# Fitting a nanobody to a glycosyltransferase

An arginine extends from a helix on our target, offering a binder both a positive charge and a long stem to pack against. Nearby lie a hydrophobic patch and the edge of a beta strand. The target is a glycosyltransferase family 2 protein from Actinomycetes, possibly just one domain of it, and the binder is a 121-residue nanobody.

Target sequence: MTEVADRVTVVMITHNRRAELERTLKHMTSLSDEAPIVLVDNASTDGTVEMVRDLFPEVRLLALSENLGGVARNRAVDIVTTPYVAFCDDDTRWQEGALSLGAARLDA

Starting nanobody: QVQLVESGGGLVQAGGSLRLSCAASGYTDSIGWVGWFRQAPGKEREGVAAMDWKYGLTLYADSVKGRFTISRDKGKNTVYLQMDSLKPEDTATYYCAADHVYSESGEWDHWGQGTQVTVSS

Predicted complex (target, then binder):
Amino acid sequence: MTEVADRVTVVMITHNRRAELERTLKHMTSLSDEAPIVLVDNASTDGTVEMVRDLFPEVRLLALSENLGGVARNRAVDIVTTPYVAFCDDDTRWQEGALSLGAARLDA
Amino acid sequence: QVQLVESGGGLVQAGGSLRLSCAASGYTDSIGWVGWFRQAPGKEREGVAAMDWKYGLTLYADSVKGRFTISRDKGKNTVYLQMDSLKPEDTATYYCAADHVYSESGEWDHWGQGTQVTVSS
Repeated sequence: MTEVADRVTVVMITHNRRAELERTLKHMTSLSDEAPIVLVDNASTDGTVEMVRDLFPEVRLLALSENLGGVARNRAVDIVTTPYVAFCDDDTRWQEGALSLGAARLDA
Repeated sequence: QVQLVESGGGLVQAGGSLRLSCAASGYTDSIGWVGWFRQAPGKEREGVAAMDWKYGLTLYADSVKGRFTISRDKGKNTVYLQMDSLKPEDTATYYCAADHVYSESGEWDHWGQGTQVTVSS
């Protein structure tokens, strides 16, 4: 169990970007930091929710009934229990170790 | 040599908003991370938000999540902190910081002088 998983929760939002999100989640879930991921889906209609449930059961999915745009990430804030929150787009791919480094920077 | 200069602080009522700016000048080609810190009188300095300059990963302290947003304008070498729904507990001197991709120790290489934010109840 890595220190990052106790310290940082990743929050991601998406809307109708199934293919790009799949690539991003494959990358993000392969990282050794094992940070919890909360995905907020802004009422996608392209099979995004089904894909995430099928391929990424470890991701905590919040499927909204309407598109809230960027404020949708605030729906995840109340369920985050780690001292830090990382926000990212559904097409962002971090390098191995980036979350650990970011948490260390904030601790300084 | 990198210089960081904060601006945008001031007095605001609880519930209000401010946007802080941090202009970076000098040799900025290797900036790795940028961040915002705050220190209230009698308290230890605490990290508020940080951003990976190249990839845009942002992290926030729990105390400001959902209220503060760090962002950047690469064309202007400027980092921002948008502060919404301000509370009296946010009163502090706010400092901007940056490191370089080659920094070894997890330490911030450059700090601004700070800008005061005061939130009245």

Every structure here is a model, and every effect on binding is predicted from those models rather than measured. Numbering is sequential along each chain, with no antibody scheme applied.

At the start, the nanobody's CDR2 and adjoining framework run along the target strand carrying Val85 and Phe87, while CDR1 and CDR3 meet the helix carrying that arginine, Arg105. Each mutant is built on the best design so far, the template, and compared with it. Edits are always to the nanobody.

## 1. Positions 99 and 106

How would you rate Asp99 to His plus Gly106 to Ile for affinity: positive, negative or null?

Result: Null, most likely, so the template stays. In CDR3, His99 trades a salt bridge with target Arg105 for a hydrogen bond and packing. Ile106 gives up a backbone hydrogen bond to that arginine but rests against it and target Ala104. The new packing may offset the lost polar interactions.

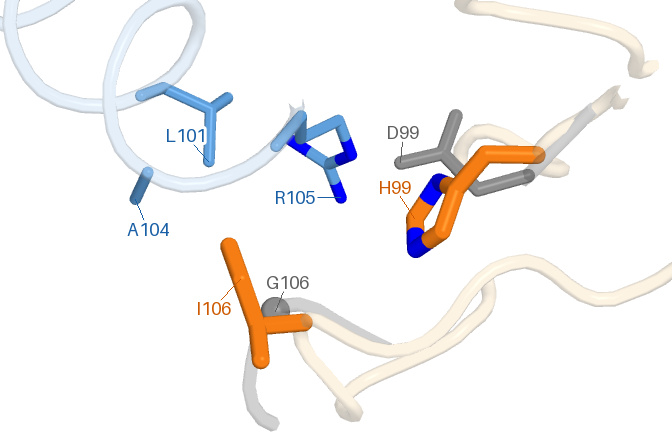
Gly106 to Ile and Asp99 to His near target Leu101, Ala104 and Arg105, with old side chains gray, new ones orange and target residues blue. Throughout, dashed lines are the polar contacts of just the one model drawn; some don't hold up in repeat predictions, and the text doesn't count them.

## 2. Positions 99 and 108

What is your verdict on Asp99 to Gln with Trp108 to Gln: help, hindrance or neither?

Result: A predicted hindrance. Both glutamines hydrogen-bond to target Arg105, but the salt bridge is gone, as is the tryptophan's packing on the arginine. Hydrogen bonds alone seem a poor substitute for a charge and a broad ring.

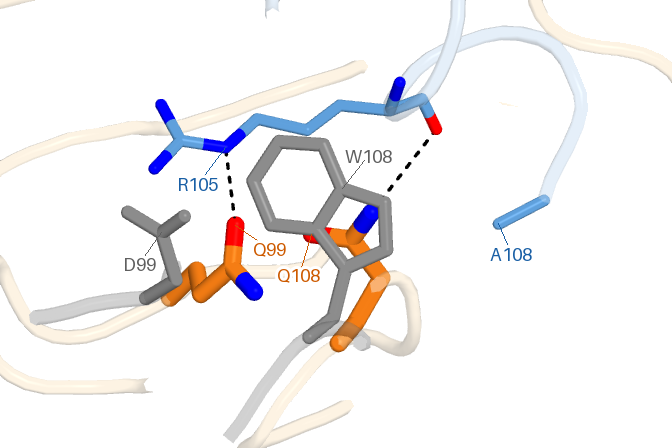
Trp108 to Gln and Asp99 to Gln, with target Arg105 and Ala108.

## 3. Positions 33 and 58

Does Trp33 to Phe with Thr58 to Pro strengthen, weaken or preserve binding?

Result: Strengthens it, by this estimate. In CDR1, Phe33 keeps target Leu101 and Gly102 and exchanges Arg105 for Trp94. In CDR2, Pro58 retains the backbone hydrogen bond to target Phe87 and adds packing against it. Either edit could be responsible, and both enter the template.

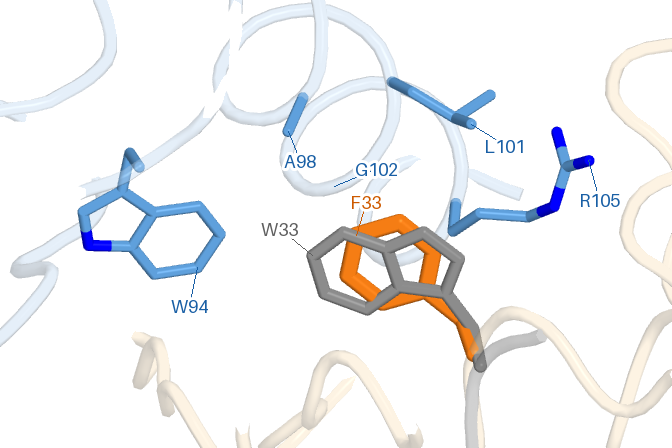
Trp33 to Phe among target Trp94, Leu101, Gly102 and Arg105.

## 4. Positions 33, 52, 55 and 105

Would Phe33 to Lys, Asp52 to Leu, Tyr55 to Lys and Ser105 to Val be a step backward?

Result: Yes, a long one, in prediction. No reliable complex emerges, so there are no new contacts to read. Lys33 is one suspect, since it replaces a ring on target Trp94 and Leu101 with a positive charge close to Arg105.

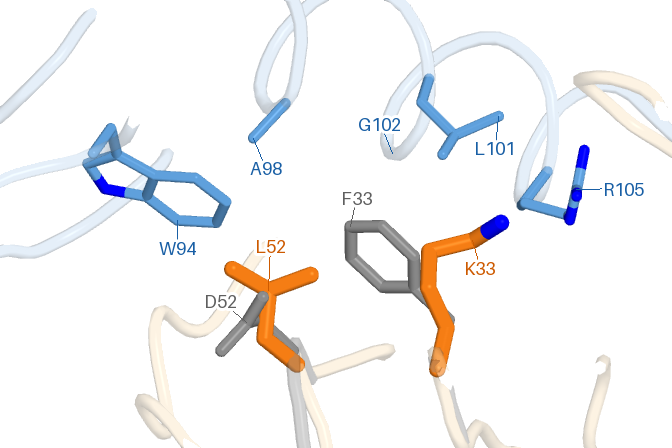
Phe33 to Lys and Asp52 to Leu, laid onto the template's pose near target Trp94, Leu101 and Arg105.

## 5. Positions 57 and 58

True or false: Leu57 to Phe with Pro58 to Thr strengthens binding.

Result: True, predicted binding improves. Leu57 touches target Cys88 and Trp94, whereas Phe57 also reaches Ala98 and Leu99, plausibly filling this hydrophobic patch better. Thr58 loses proline's packing on target Phe87 but keeps the backbone bond. This becomes the template, differing from the start only by Phe33 and Phe57.

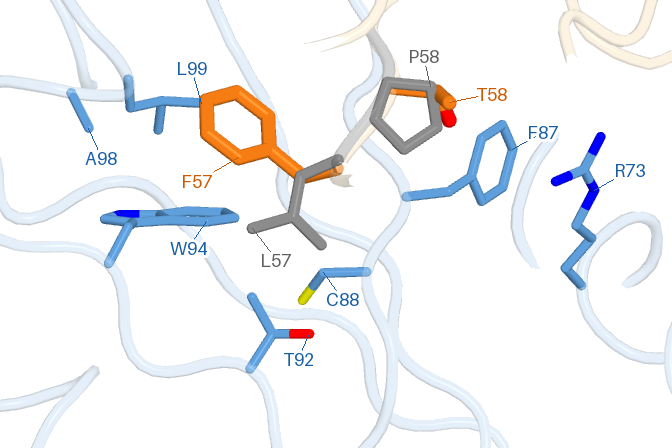
Leu57 to Phe and Pro58 to Thr, with target Phe87, Cys88, Trp94, Ala98 and Leu99.

## 6. Positions 33 and 55

Positive, negative or null for affinity: Phe33 to Trp with Tyr55 to Gly?

Result: Strongly negative, most likely. Trp33 touches the same target residues as Phe33. Gly55 surrenders the tyrosine's packing on target Arg93, Trp94 and Gln95, plus a hydrogen bond to the Gln95 backbone. That loss is the more visible change, but the pair cannot tell us which edit costs more.

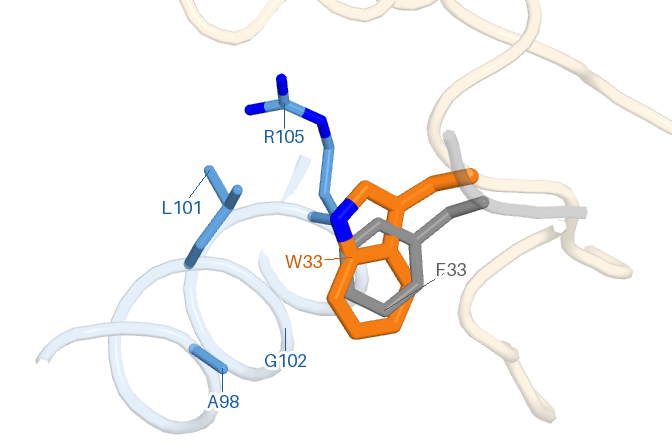
Phe33 to Trp beside target Leu101, Gly102 and Arg105.

## 7. Positions 57 and 59

Are Phe57 to Lys and Leu59 to Val a help, a hindrance or neither?

Result: A serious hindrance, in the model, which cannot place this mutant convincingly. Lysine would bring a charge to the hydrophobic patch under Phe57, and valine may be too short to cover target Ala86 and Gly102 as Leu59 does.

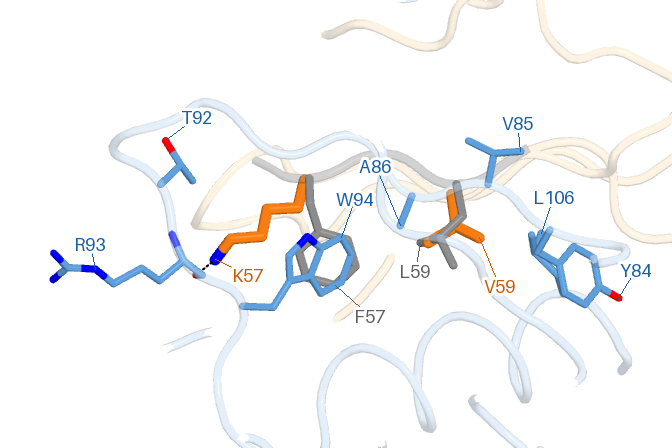
Leu59 to Val and Phe57 to Lys, with target Tyr84, Ala86, Trp94 and Leu106.

## 8. Positions 33 and 109

What is your best estimate for Phe33 to Trp with Asp109 to Glu: stronger, weaker or unchanged?

Result: Much weaker, by this estimate. Position 109 in CDR3 makes no lasting contact either way, and Trp33 keeps the same partners, though the nanobody's Tyr55 loses several. Mutants 6 and 8 share Trp33, hinting that its bulk sits badly in this template. Its own contacts do not explain the drop.

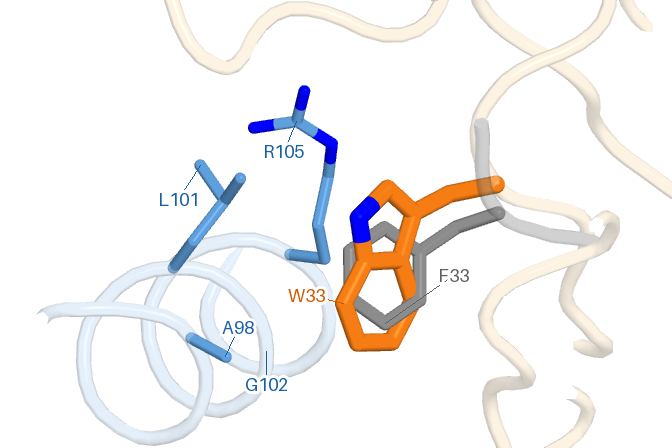
Phe33 to Trp, with target Ala98, Leu101, Gly102 and Arg105.

## 9. Positions 58 and 99

Would Thr58 to Tyr with Asp99 to Tyr set this binder back?

Result: Yes, predicted binding worsens sharply. Tyr58 adds packing on target Phe87, and Tyr99 lies against target Leu101 and Arg105. However, the salt bridge disappears, and the nanobody's Phe33 also loses the arginine. The added rings apparently fail to compensate.

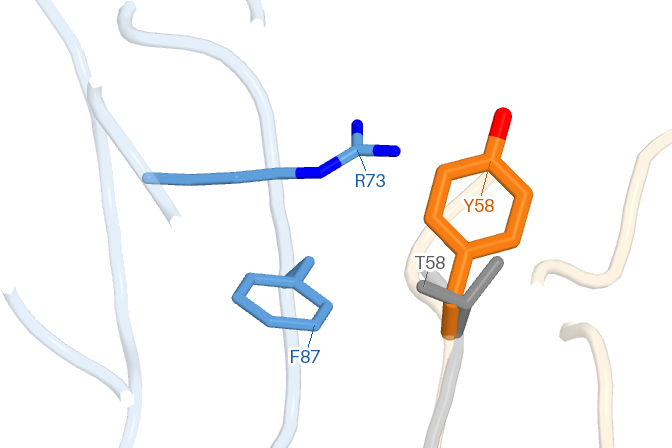
Thr58 to Tyr beside target Arg73 and Phe87.

## 10. Positions 33, 50, 58 and 103

True or false: Phe33 to Pro, Ala50 to Pro, Thr58 to Ile and Ser103 to Leu strengthen binding.

Result: False; binding is predicted to be far weaker, with no trustworthy pose. In the template, Phe33 and Ala50 both rest on the target helix, the latter on Leu106. Proline restricts the backbone and cannot donate its usual hydrogen bond, so two of them could distort this face of the nanobody.

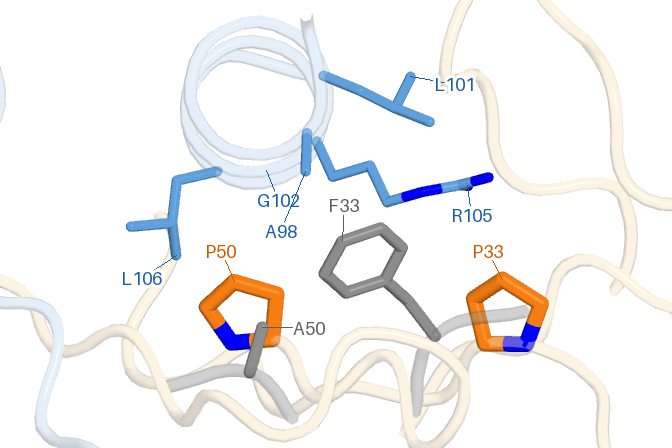
Phe33 to Pro and Ala50 to Pro, with target Leu101, Gly102, Arg105 and Leu106.

## 11. Positions 57 and 103

How do Phe57 to Tyr and Ser103 to Arg rate: positive, negative or null?

Result: Very negative, most likely. Tyr57 hydrogen-bonds to the target backbone at Arg93 and Gln95 but loses Cys88 and Leu99. In CDR3, Arg103 puts a positive charge beside target Arg105, which serine only grazes. Poorer packing and repulsion could both contribute.

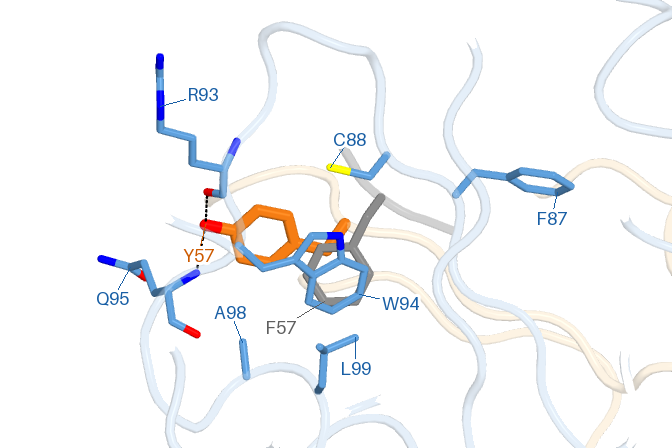
Phe57 to Tyr among target Cys88, Arg93, Trp94, Gln95 and Leu99.

## 12. Positions 58 and 103

Your verdict on Thr58 to Met with Ser103 to Met: help, hindrance or neither?

Result: A hindrance, as modelled. Met58 keeps the backbone bond and adds packing on target Phe87, while Met103, like serine, only brushes target Arg105. The nanobody's Tyr60 stops packing on target Val85, but otherwise the contacts offer little explanation.

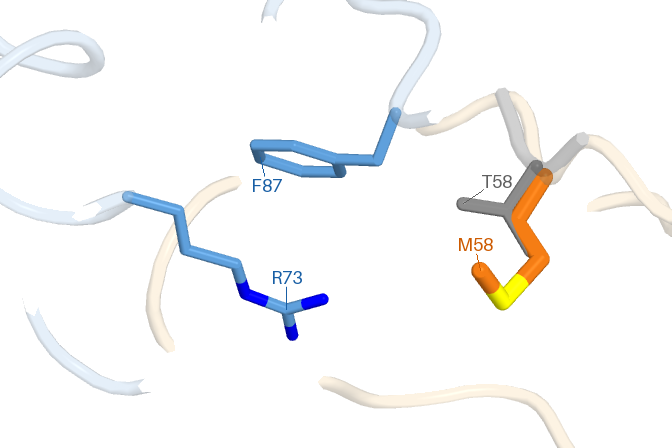
Thr58 to Met near target Arg73 and Phe87.

## 13. Positions 58 and 59

Does Thr58 to Tyr with Leu59 to Thr strengthen, weaken or preserve binding?

Result: Weakens it greatly, by this estimate, and the docking becomes uncertain. Both edits fall in the segment that pairs with the target strand. Tyr58 still gives a pose in mutant 9, so suspicion leans toward Thr59, which is shorter and more polar than the leucine covering target Ala86 and Gly102.

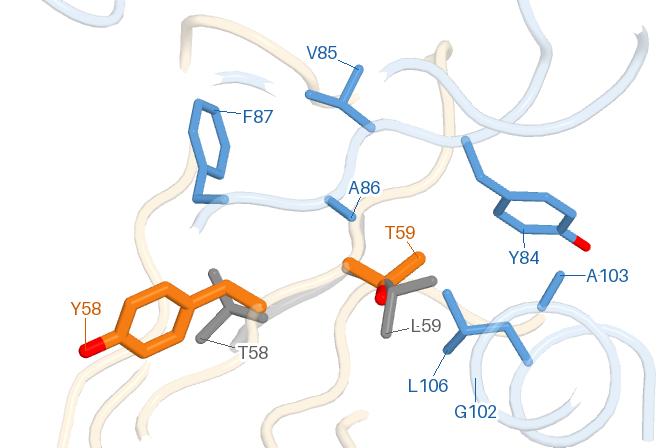
Leu59 to Thr and Thr58 to Tyr, with target Val85, Ala86, Phe87 and Gly102.

## 14. Positions 33, 53, 55 and 109

Would Phe33 to Tyr, Trp53 to Tyr, Tyr55 to Gly and Asp109 to Glu be a step backward?

Result: No, a predicted step forward, and all four enter the template. Tyr33 keeps target Leu101 and Arg105 but loses Gly102. Gly55 gives up the tyrosine's grip, and positions 53 and 109 make no lasting contact before or after. Elsewhere, the nanobody's Leu59 gains target Tyr84 and Leu106, and its Glu107 backbone bonds to target Arg105, suggesting a subtly better seating.

No single edit can claim the gain. Still, Gly55 and Glu109 are evidently tolerable here, which deepens the suspicion of Trp33 in mutants 6 and 8.

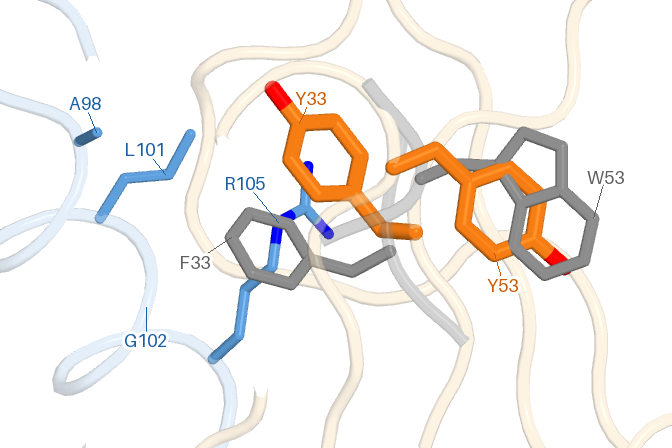
Phe33 to Tyr and Trp53 to Tyr, with target Leu101, Gly102 and Arg105.

## 15. Positions 33, 57, 103 and 106

True or false: Tyr33 to Phe, Phe57 to Tyr, Ser103 to Tyr and Gly106 to Asp strengthen binding.

Result: False; predicted binding gets weaker. Phe33 swaps target Leu101 for Gly102, Tyr57 keeps its packing and bonds to the target Ala98 backbone, and Asp106 touches target Ala104. The likelier cost is at target Arg105, which loses the backbone hydrogen bonds it has in this template from nanobody positions 103 and 107.

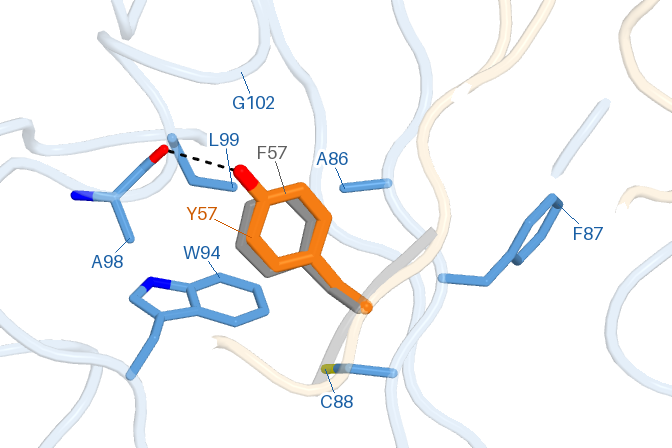
Phe57 to Tyr against target Trp94, Ala98 and Leu99.

## 16. Positions 106 and 107

Rate Gly106 to Asp with Glu107 to Trp: positive, negative or null?

Result: Strongly negative, most likely. Gly106 skims the target helix, but Asp106 finds no stable partner, despite the arginine nearby. Trp107 packs on target Ala104 and Arg105 and loses the backbone hydrogen bond. This stretch of CDR3 may depend more on its shape than on added charge or bulk.

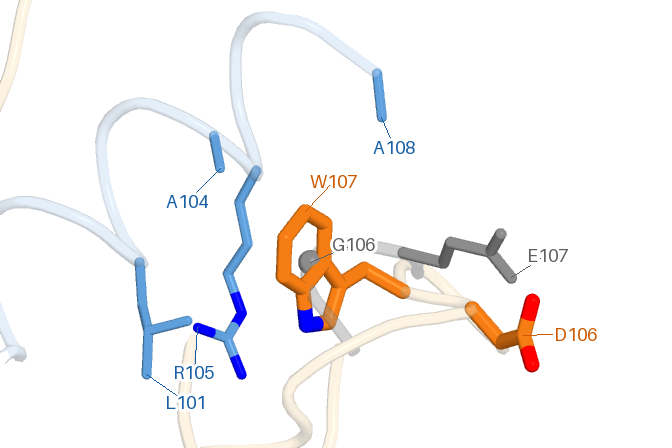
Glu107 to Trp and Gly106 to Asp near target Leu101, Ala104 and Arg105.

## 17. Positions 33, 59, 103 and 107

Do Tyr33 to Pro, Leu59 to Phe, Ser103 to Lys and Glu107 to Asp help, hinder or do neither?

Result: They are predicted to hinder badly. Pro33 loses target Leu101, and Phe59 trades target Tyr84 and Leu106 for Leu99. Lys103 keeps its backbone bond to target Arg105, but Asp107 does not, and the unedited Asp99 loses its salt bridge. The damage seems spread across the interface.

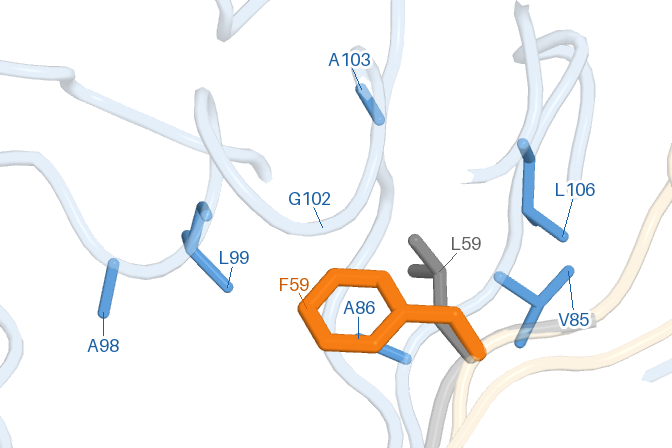
Leu59 to Phe among target Ala86, Leu99, Gly102 and Leu106.

## 18. Positions 33 and 59

Is binding stronger, weaker or preserved after Tyr33 to Ala with Leu59 to Arg?

Result: Far weaker, by this estimate, with no dependable binding arrangement. Alanine removes the ring from target Leu101 and Arg105. Arginine would push a charge into leucine's largely nonpolar seat between target strand and helix.

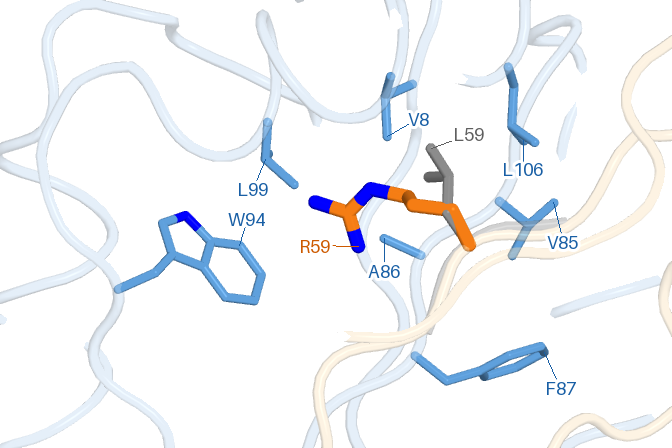
Leu59 to Arg, laid onto the template's pose near target Val85, Ala86, Leu99 and Leu106.

## What this target wants

The best design is mutant 14, which has a confidently modelled interface and is predicted to bind far better than the start. Its net edits are Trp33 to Tyr, Trp53 to Tyr, Tyr55 to Gly, Leu57 to Phe and Asp109 to Glu.

Final nanobody: QVQLVESGGGLVQAGGSLRLSCAASGYTDSIGYVGWFRQAPGKEREGVAAMDYKGGFTLYADSVKGRFTISRDKGKNTVYLQMDSLKPEDTATYYCAADHVYSESGEWEHWGQGTQVTVSS

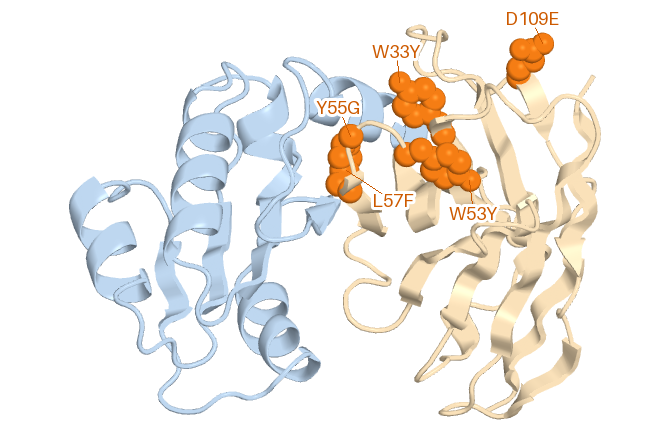
The final complex, with the target pale blue, the nanobody pale orange and side chains that differ from the start as orange spheres.

Because every mutant combines edits, preferences at single positions remain inferences. Along the target strand, the predictions favor keeping the backbone pairing of nanobody Thr58, Tyr60 and Asp62 with target Phe87, Val85 and Pro83. Framework Lys65, never edited, adds hydrogen bonds to the target backbone at Val77 and Val80. Position 58 accommodates Thr or Pro, while Tyr, Met and Ile appear only in mutants predicted to be weaker.

Between strand and helix, the predictions favor hydrophobic side chains of the right size: Phe57 on target Trp94, Ala98 and Leu99, and Leu59 on target Tyr84, Ala86, Gly102 and Leu106. Position 33 does best with Tyr or Phe against target Leu101.

Around target Arg105, they favor an acidic Asp99, the ring of Trp108 and a CDR3 shape that offers backbone hydrogen bonds from Ser103 and Glu107. They argue against positive charges near that arginine, charges at nanobody positions 57 and 59, any tested replacement for Leu59, and losing the aromatic ring at position 33.